Designing an antibody Fv against a Burkholderiales transposase family protein

The target is a transposase family protein from Burkholderiales, possibly a single domain of it: MILSTEALFTAALGLQSPWQVKHVELDTAKHRIDFDVQCNAKRLSCPHCGHADQGVHDRISKSWRHLDFIQSEAWLHADGPRVDGTACGKTTLVPAPGATAGSG

The starting Fv, with its heavy and light chains each numbered sequentially: VH: QVQLVQSGAEVKKPGASVKVSCKASGYNFENSLLHWVRQAPGQGLEYMGWIFPGLGMTNYAQKFQGRVTMTRDTSISTVYMEVRRLRSDDTAVYYCATSLYGSTVWGQGTLVTVSS VL: DIVMTQSPSSLSASVGDRVTITCRASQNIGGLLHWYQHEPGKAPKLLIYAADNLAGGVTSRFSGSGSGTDFTLTISTLQPEDFATYYCLQSGYGSETFGGGTKVDIK

In silico complex, binder last:
Amino acid sequence: MILSTEALFTAALGLQSPWQVKHVELDTAKHRIDFDVQCNAKRLSCPHCGHADQGVHDRISKSWRHLDFIQSEAWLHADGPRVDGTACGKTTLVPAPGATAGSG
Amino acid sequence: QVQLVQSGAEVKKPGASVKVSCKASGYNFENSLLHWVRQAPGQGLEYMGWIFPGLGMTNYAQKFQGRVTMTRDTSISTVYMEVRRLRSDDTAVYYCATSLYGSTVWGQGTLVTVSS
Amino acid sequence: DIVMTQSPSSLSASVGDRVTITCRASQNIGGLLHWYQHEPGKAPKLLIYAADNLAGGVTSRFSGSGSGTDFTLTISTLQPEDFATYYCLQSGYGSETFGGGTKVDIK
């Protein structure tokens, strides 16, 4: 398929599988672009203990700021997965690529 | 329904410029990439580049850098593609296209003939 | 830009034949390879996207495979309506390239 807008911005935001842009919403009048980002993997590595193929417990909504695109303020929005680590016994949020500590 | 409607056929002399329009309807024009592809008689498809109309971002295939300019007028949901310093091998059908919902929608094509 | 080498440039086959067309990318493109059917006088039609996903409304006689640099389009049972030229397209980030095309003539 000729490059989609979502595929372009997945790359431009530095997102790698299983993270991808699902939707782009541009408001040129307000100088703002909003990206809905998703991670649809059902099995992920636990960020705390490192064990692969852990199940997703639930998802937590997060939003964070990105560098501007051509003078538009960029925001990313995701339902970030929390995984159940079988080795550590902890439920841990998988960090979205590019999110900083304390991001909303 | 998604539709791309292009301007009519053009005949140009070598060294001139041509500007082809592509009017979009049925989707969010500003949020979707719009691509240009051409096909010369008896030749294969040739990718030219894309524009993101909401921000005016463009990317051109290397062969067309410096000769092609893509612009838009968001008030009429229209993209323009201009080829400068035309040569006879620029004779082709030019298509605009966009990818939406796992599919590709194409304009009807615009024949540009460059003859001396 | 990534160079796509498509082969063969043309072929002739009979109705009912299995037809295989290949594309090779000049560098690893993962699964970012798509196949289009193009009939004279019509716009190109997407057949396969992301190497192996059938586009909506496309008959299951068409299938795709491959990853990295080597990709294949297969027509399992050639029909008279499959007379066309087939193109691969890589959709690399910021740049895209068509293969040279394969003209399929039905005997």

Every structure and binding outcome described here is a computational prediction, not a measurement.

Trial 1 combines heavy Asn31→Lys, light Ser91→Gly and light Tyr93→Phe, and is predicted to be damaging. In the starting design, heavy Asn31 in CDR-H1 hydrogen-bonds to the backbone of target Val24 and Leu26, while light Ser91 in CDR-L3 rests against target Leu3. Light Tyr93 has no steady contact. The variant cannot be placed reliably on the target, so no single swap can be blamed, and the starting design remains the running best.

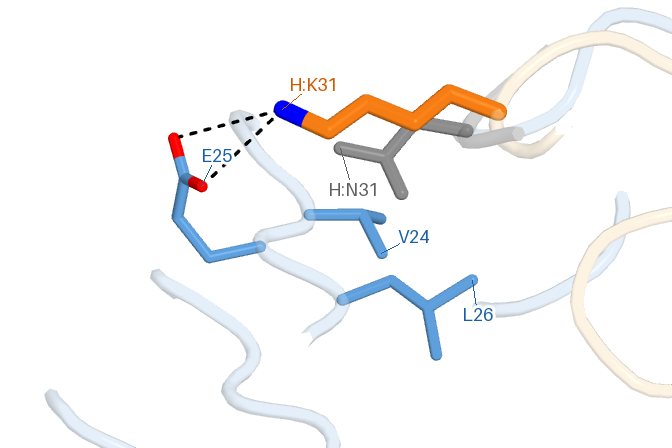
Heavy Asn31→Lys beside target Val24, Glu25 and Leu26, with the old side chain gray, the new one orange and target residues blue. Only one of the repeated predictions is pictured each time, with dashes for its possible hydrogen bonds; the description keeps to bonds found in a majority of the models.

Trial 2, heavy Leu33→Pro in CDR-H1, is predicted to be advantageous. Leucine touches target Leu3, Ser4, Thr5 and Leu8, and its backbone hydrogen-bonds to Thr5. Proline, which has no backbone NH, gives up that bond and the Leu3 contact but keeps the rest. Heavy Leu55 and Met57 now reach target Phe9, though Met57 leaves target Ile70. The rigid ring may hold the loop in a shape that suits the target helix. The swap is carried forward.

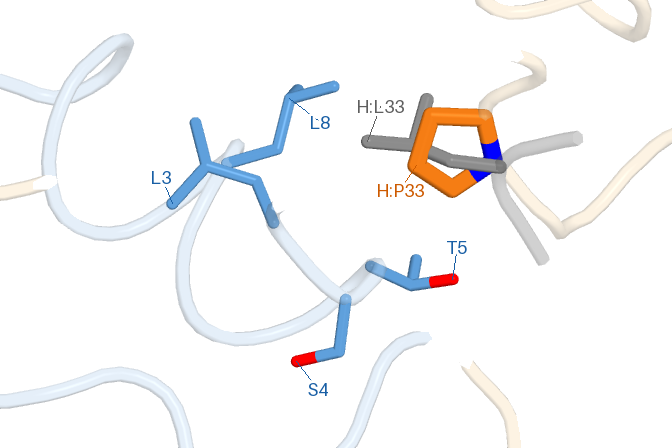
Heavy Leu33→Pro with target Leu3, Ser4, Thr5 and Leu8.

In trial 3, light Gly94→Leu in CDR-L3 is predicted to be advantageous. Glycine makes no steady contact, whereas leucine lies against target Leu8, Ala11 and Ala12. Covering this nonpolar helix face with a nonpolar side chain is the likely source of the gain. Target Ile2 also picks up heavy Ser99 and Thr104 and loses heavy Trp106. This variant becomes the running best.

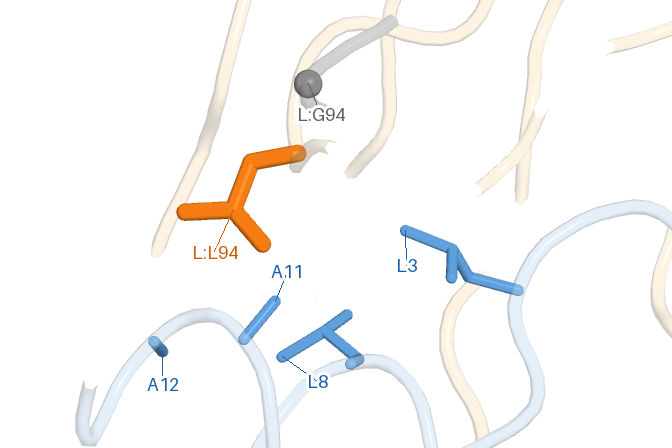
Light Gly94→Leu beside target Leu3, Leu8, Ala11 and Ala12.

Trial 4 brings together heavy Thr104→Glu, light Ser91→Thr and light Tyr93→Ser, a set predicted to be advantageous. In CDR-H3, heavy Thr104 touches only target Ile2; glutamate adds target Met1 and a hydrogen bond to the Ile2 backbone, while heavy Ser99 loses its own bond there. Light Thr91, with its extra methyl group, meets target Ile2 as well as Leu3. Light position 93 only grazes target Leu3 either way, and light Tyr36 loses contact with target Met1. A closer fit around Ile2 is a plausible explanation, but the effects cannot be separated. All three swaps are kept.

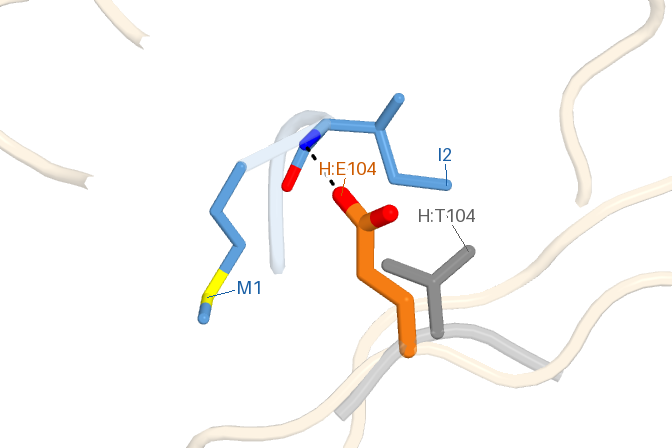
Heavy Thr104→Glu with target Met1 and Ile2.

Light Glu96→Pro, the swap in trial 5, is predicted to be tolerated, with no clear change. This CDR-L3 glutamate leans on target Leu3 and hydrogen-bonds to its backbone. Proline retains only the packing, which suggests that the bond is dispensable or that a stiffer loop offsets its loss. The running best keeps glutamate.

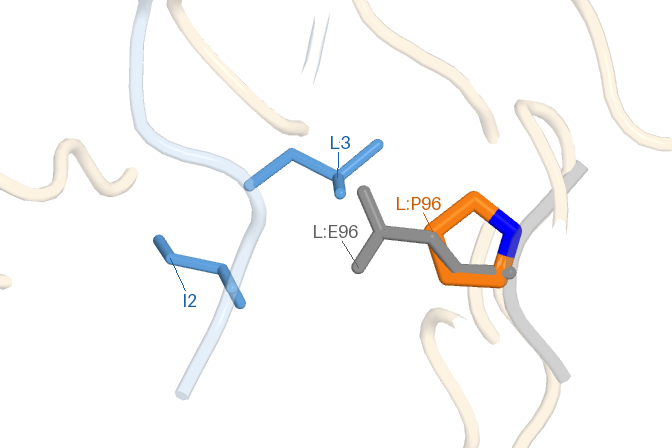
Light Glu96→Pro next to target Ile2 and Leu3.

Trial 6 makes the CDR-H2 swap heavy Gly54→Trp, which is predicted to be tolerated but brings no gain. Glycine hardly reaches target Leu26 and Thr28. Tryptophan spreads over target Leu26, Asp27, Thr28, Ile33 and Ser72 and hydrogen-bonds to Thr28. Its neighbours adjust: heavy Leu55 exchanges target Leu26 for Phe69, and heavy Asn31 gains packing on target Leu26 but loses its bond to target Val24. The gains and losses may cancel, so a larger footprint need not mean a better design. Glycine stays.

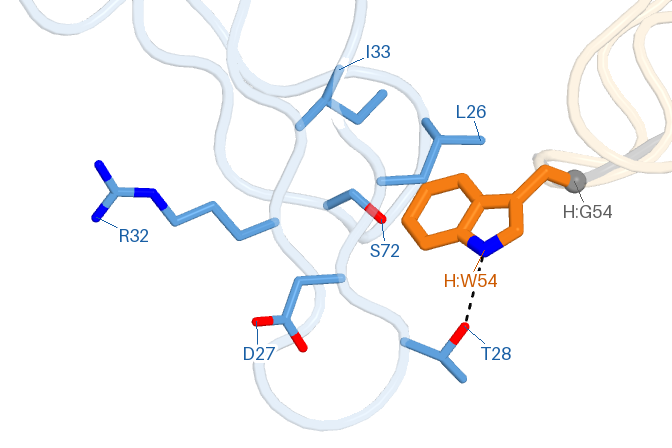
Heavy Gly54→Trp among target Leu26, Asp27, Thr28, Arg32, Ile33 and Ser72.

In trial 7, heavy Phe52→Leu, heavy Ser99→Val and light Thr91→Asp are together predicted to be severely damaging. In CDR-H2, heavy Phe52 spans target Thr5, Phe9 and Leu26, of which leucine keeps only Phe9. Heavy Val99 loses target Ser4, light Asp91 loses target Ile2, and heavy Asn31 no longer bonds to target Val24. Thinner packing and a charge beside the nonpolar target Leu3 could both contribute. None of the swaps is kept.

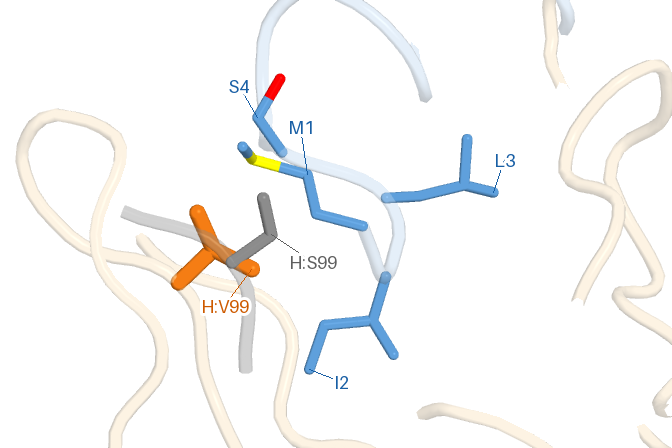
Heavy Ser99→Val with target Met1, Ile2, Leu3 and Ser4.

Trial 8 consists of heavy Pro33→Leu, heavy Leu55→Thr and light Ser93→Gly, and is predicted to be strongly damaging. Heavy Leu33 recovers its backbone bond to target Thr5, but heavy Thr55 holds only target Leu26, losing Phe9. Light Gly93 has no steady contact, and light Leu94 slips off target Leu8. Undoing the proline probably accounts for some of the loss, given trial 2, though its share is unknown. The running best is unchanged.

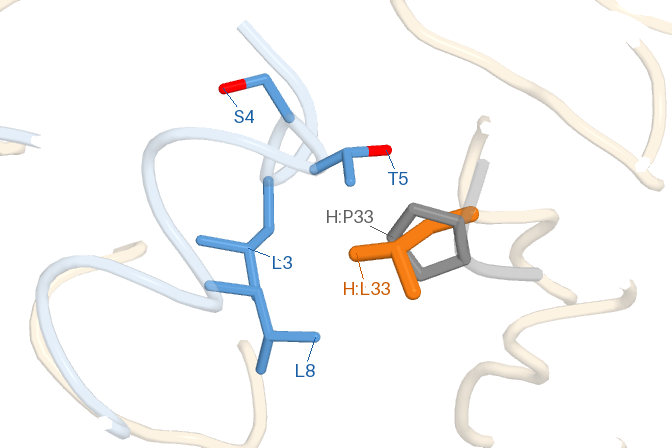
Heavy Pro33→Leu beside target Leu3, Ser4, Thr5 and Leu8.

Heavy His35→Ile, in trial 9, is predicted to be damaging. This CDR-H1 histidine sits against target Ile2 and Leu3 and hydrogen-bonds to the Leu3 backbone. Isoleucine cannot form that bond and touches only Ile2. Heavy Pro33 and Trp50 take up contact with target Leu3 as light Thr91 loses it, but this apparently does not replace what the polar ring provides. Histidine is retained.

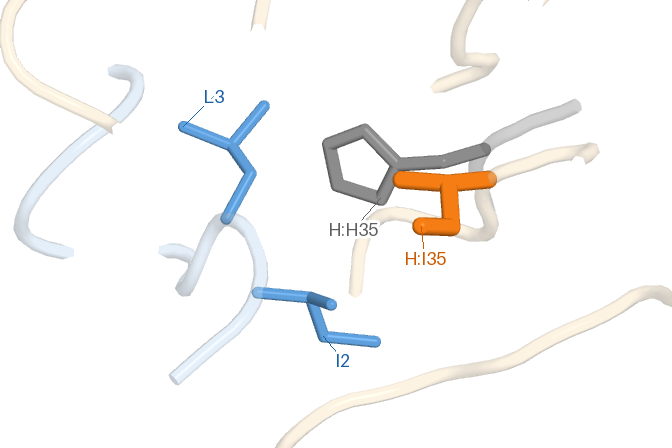
Heavy His35→Ile with target Ile2 and Leu3.

Trial 10, heavy Gly102→Lys in CDR-H3, is predicted to be tolerated, leaving the design about level. Both residues merely brush target Met1, so the lysine probably points mostly into solvent. Elsewhere, heavy Ser99 regains its bond to the target Ile2 backbone and heavy Met57 loses target Ile70. The swap is not adopted.

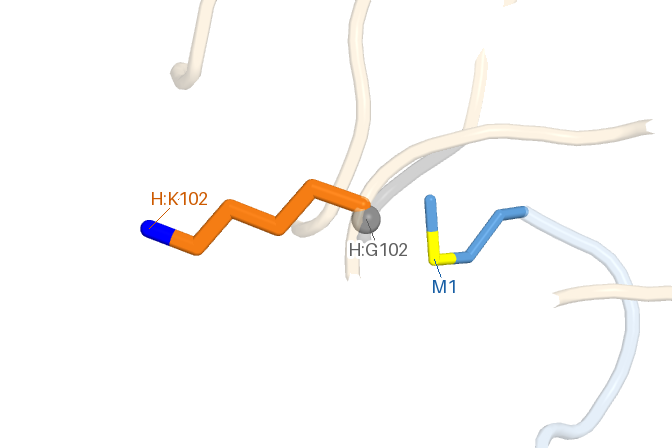
Heavy Gly102→Lys near target Met1.

In trial 11, the CDR-L1 swap light His34→Trp is predicted to be damaging. Histidine and tryptophan both lie against target Met1 and hydrogen-bond to its backbone, so the contacts do not explain the result. The larger ring may fit less comfortably, but that is conjecture. The running best keeps histidine.

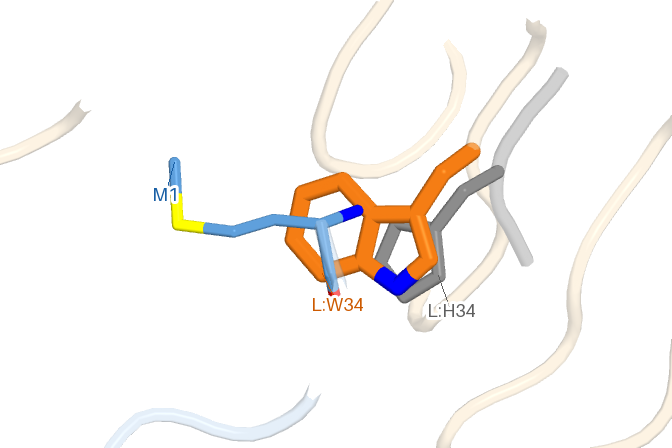
Light His34→Trp beside target Met1.

Trial 12 tries light Thr91→Tyr, which is predicted to be severely damaging. Threonine touches target Ile2 and Leu3, whereas tyrosine leaves Ile2 and extends from Leu3 to target Ala7. The surroundings of target Ile2 also change: heavy Ser99 trades packing for a hydrogen bond, and heavy Trp106 comes into contact. An aromatic ring seems too large for this spot, and threonine stays.

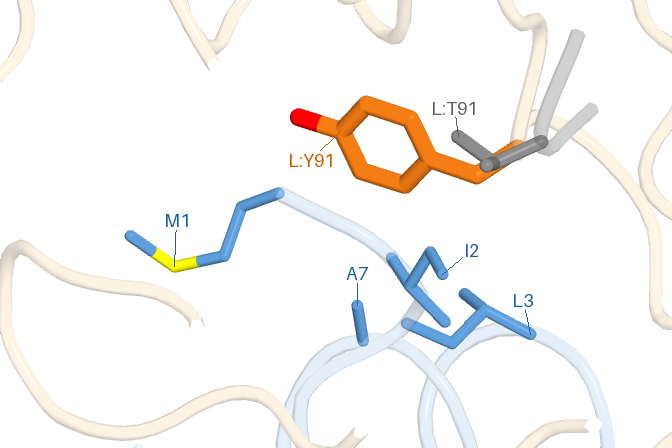
Light Thr91→Tyr with target Met1, Ile2, Leu3 and Ala7.

Heavy Leu55→Asp, in trial 13, is predicted to be strongly damaging. From CDR-H2, leucine bridges target Phe9 and Leu26. Aspartate makes only glancing contact with target Leu26 and Ile70, and heavy Asn31 loses its bond to target Val24. A carboxylate is costly to remove from water, and this hydrophobic patch probably offers it nothing in return. The swap is dropped.

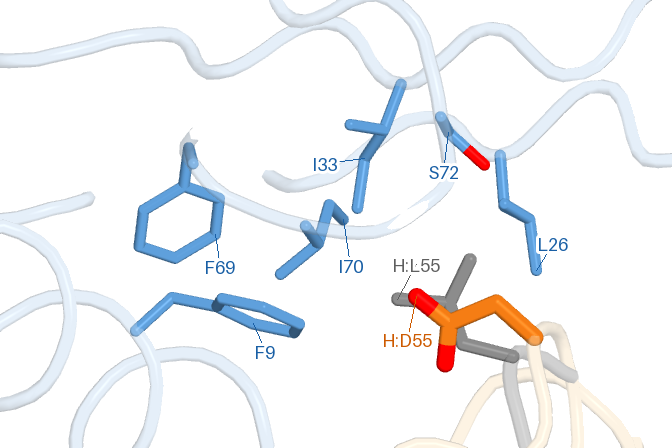
Heavy Leu55→Asp among target Phe9, Leu26, Ile33, Phe69, Ile70 and Ser72.

Trial 14 joins heavy Asn31→Leu, heavy Ser99→Tyr and light His34→Leu, and the combination is predicted to be damaging. Heavy Leu31 keeps the main-chain bond to target Thr5 and touches target Leu26, but cannot bond to target Val24. Light Leu34 likewise stays against target Met1 without bonding to it. Heavy Tyr99 keeps target Ser4 and moves from Ile2 to Met1. The lost hydrogen bonds to the target backbone are a possible cause, though no swap is tested alone. The running best stands.

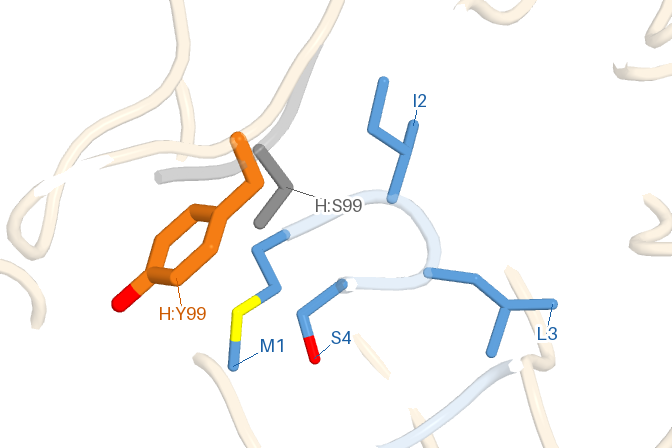
Heavy Ser99→Tyr beside target Met1, Ile2, Leu3 and Ser4.

In trial 15, heavy Ser103→Val, light Leu94→Val and light Glu96→Trp are predicted to be severely damaging as a group. Heavy position 103 loses a faint touch on target Met1. The shorter light Val94 reaches target Ala12 but not Leu8 or Ala11. Light Trp96 covers target Ile2, Leu3 and Ala7 but lacks the bond to the Leu3 backbone. Further off, heavy Asn31 and Leu55 lose target Val24 and Phe9 respectively, which suggests that the target shifts in the site. The set is discarded.

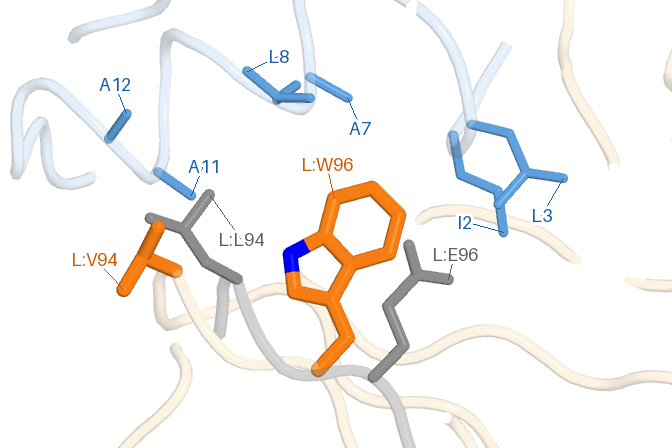
Light Glu96→Trp and Leu94→Val with target Ile2, Leu3, Ala7, Leu8, Ala11 and Ala12.

Trial 16, with heavy Gly54→Ile, heavy Glu104→Leu and light Leu94→Phe, is predicted to be strongly damaging. No dependable arrangement of the complex emerges, so the new contacts are unknown. Leucine cannot make the side-chain bond from heavy Glu104 to target Ile2, and phenylalanine may fit the target helix less well than light Leu94, but neither cause is established. Nothing is carried forward.

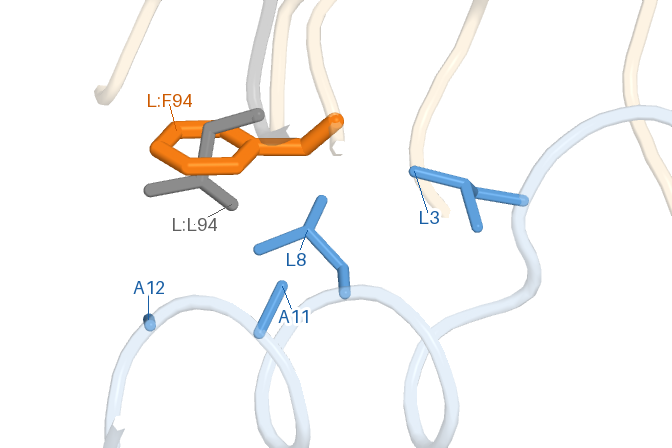
Light Leu94→Phe near target Leu3, Leu8, Ala11 and Ala12.

Trial 17 combines heavy Trp50→Glu, light Thr91→Phe and light Glu96→Trp, and is predicted to be severely damaging. In the running best, heavy Trp50 in CDR-H2 rests on target Leu8, and both light residues contact target Leu3. The variant's placement is too uncertain to read contacts from. A charge beside target Leu8 and crowding around Leu3 are both plausible causes, the latter in line with trial 12. The swaps are not kept.

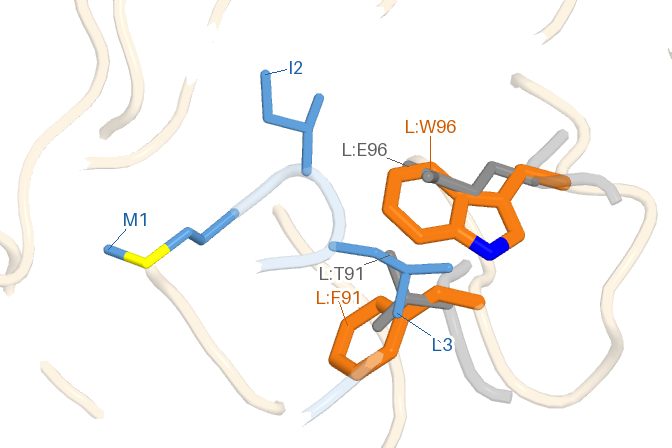
Light Thr91→Phe and Glu96→Trp, laid onto the earlier design's pose, with target Met1, Ile2 and Leu3.

The overall best is the design from trial 4, carrying heavy Leu33→Pro and Thr104→Glu with light Ser91→Thr, Tyr93→Ser and Gly94→Leu. It is predicted to be far better than the start, and its interface is modelled with confidence.

Its sequence: VH: QVQLVQSGAEVKKPGASVKVSCKASGYNFENSPLHWVRQAPGQGLEYMGWIFPGLGMTNYAQKFQGRVTMTRDTSISTVYMEVRRLRSDDTAVYYCATSLYGSEVWGQGTLVTVSS VL: DIVMTQSPSSLSASVGDRVTITCRASQNIGGLLHWYQHEPGKAPKLLIYAADNLAGGVTSRFSGSGSGTDFTLTISTLQPEDFATYYCLQTGSLSETFGGGTKVDIK

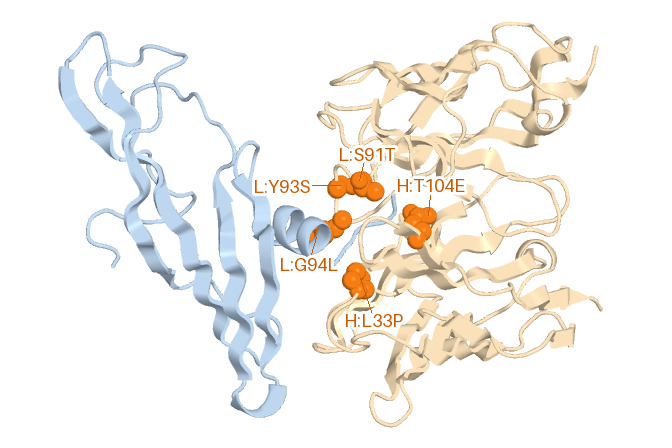
The whole final complex, with the target pale blue, the binder pale orange and the side chains that differ from the start as orange spheres.

The predictions favor a binder that encloses target Met1, Ile2 and Leu3 while hydrogen-bonding to their backbone. Histidine is preferred at heavy 35 and light 34, where even tryptophan with the same contacts fares worse. Glutamate at heavy 104 and a compact threonine at light 91 suit this pocket, although their benefit is seen only in a combined trial. Heavy Ser99 and light Tyr36, Leu46, Tyr49 and Leu89 complete the lining, the light residues untested by any swap. Light 96 accepts glutamate or proline.

Along the target helix and the neighbouring patch, the predictions favor nonpolar packing: proline at heavy 33, leucine at light 94 against target Leu8, Ala11 and Ala12, and leucine at heavy 55 against target Phe9 and Leu26. Heavy Trp50, Phe52 and Met57 extend this surface and heavy Asn31 adds hydrogen bonds, though none of these is varied alone.

The predictions argue against aspartate at heavy 55, an aromatic ring at light 91 and, with less certainty, tryptophan at light 96 or nonpolar replacements for heavy Asn31 and Glu104. Tryptophan at heavy 54 and lysine at heavy 102 are tolerated, but neither is expected to improve binding.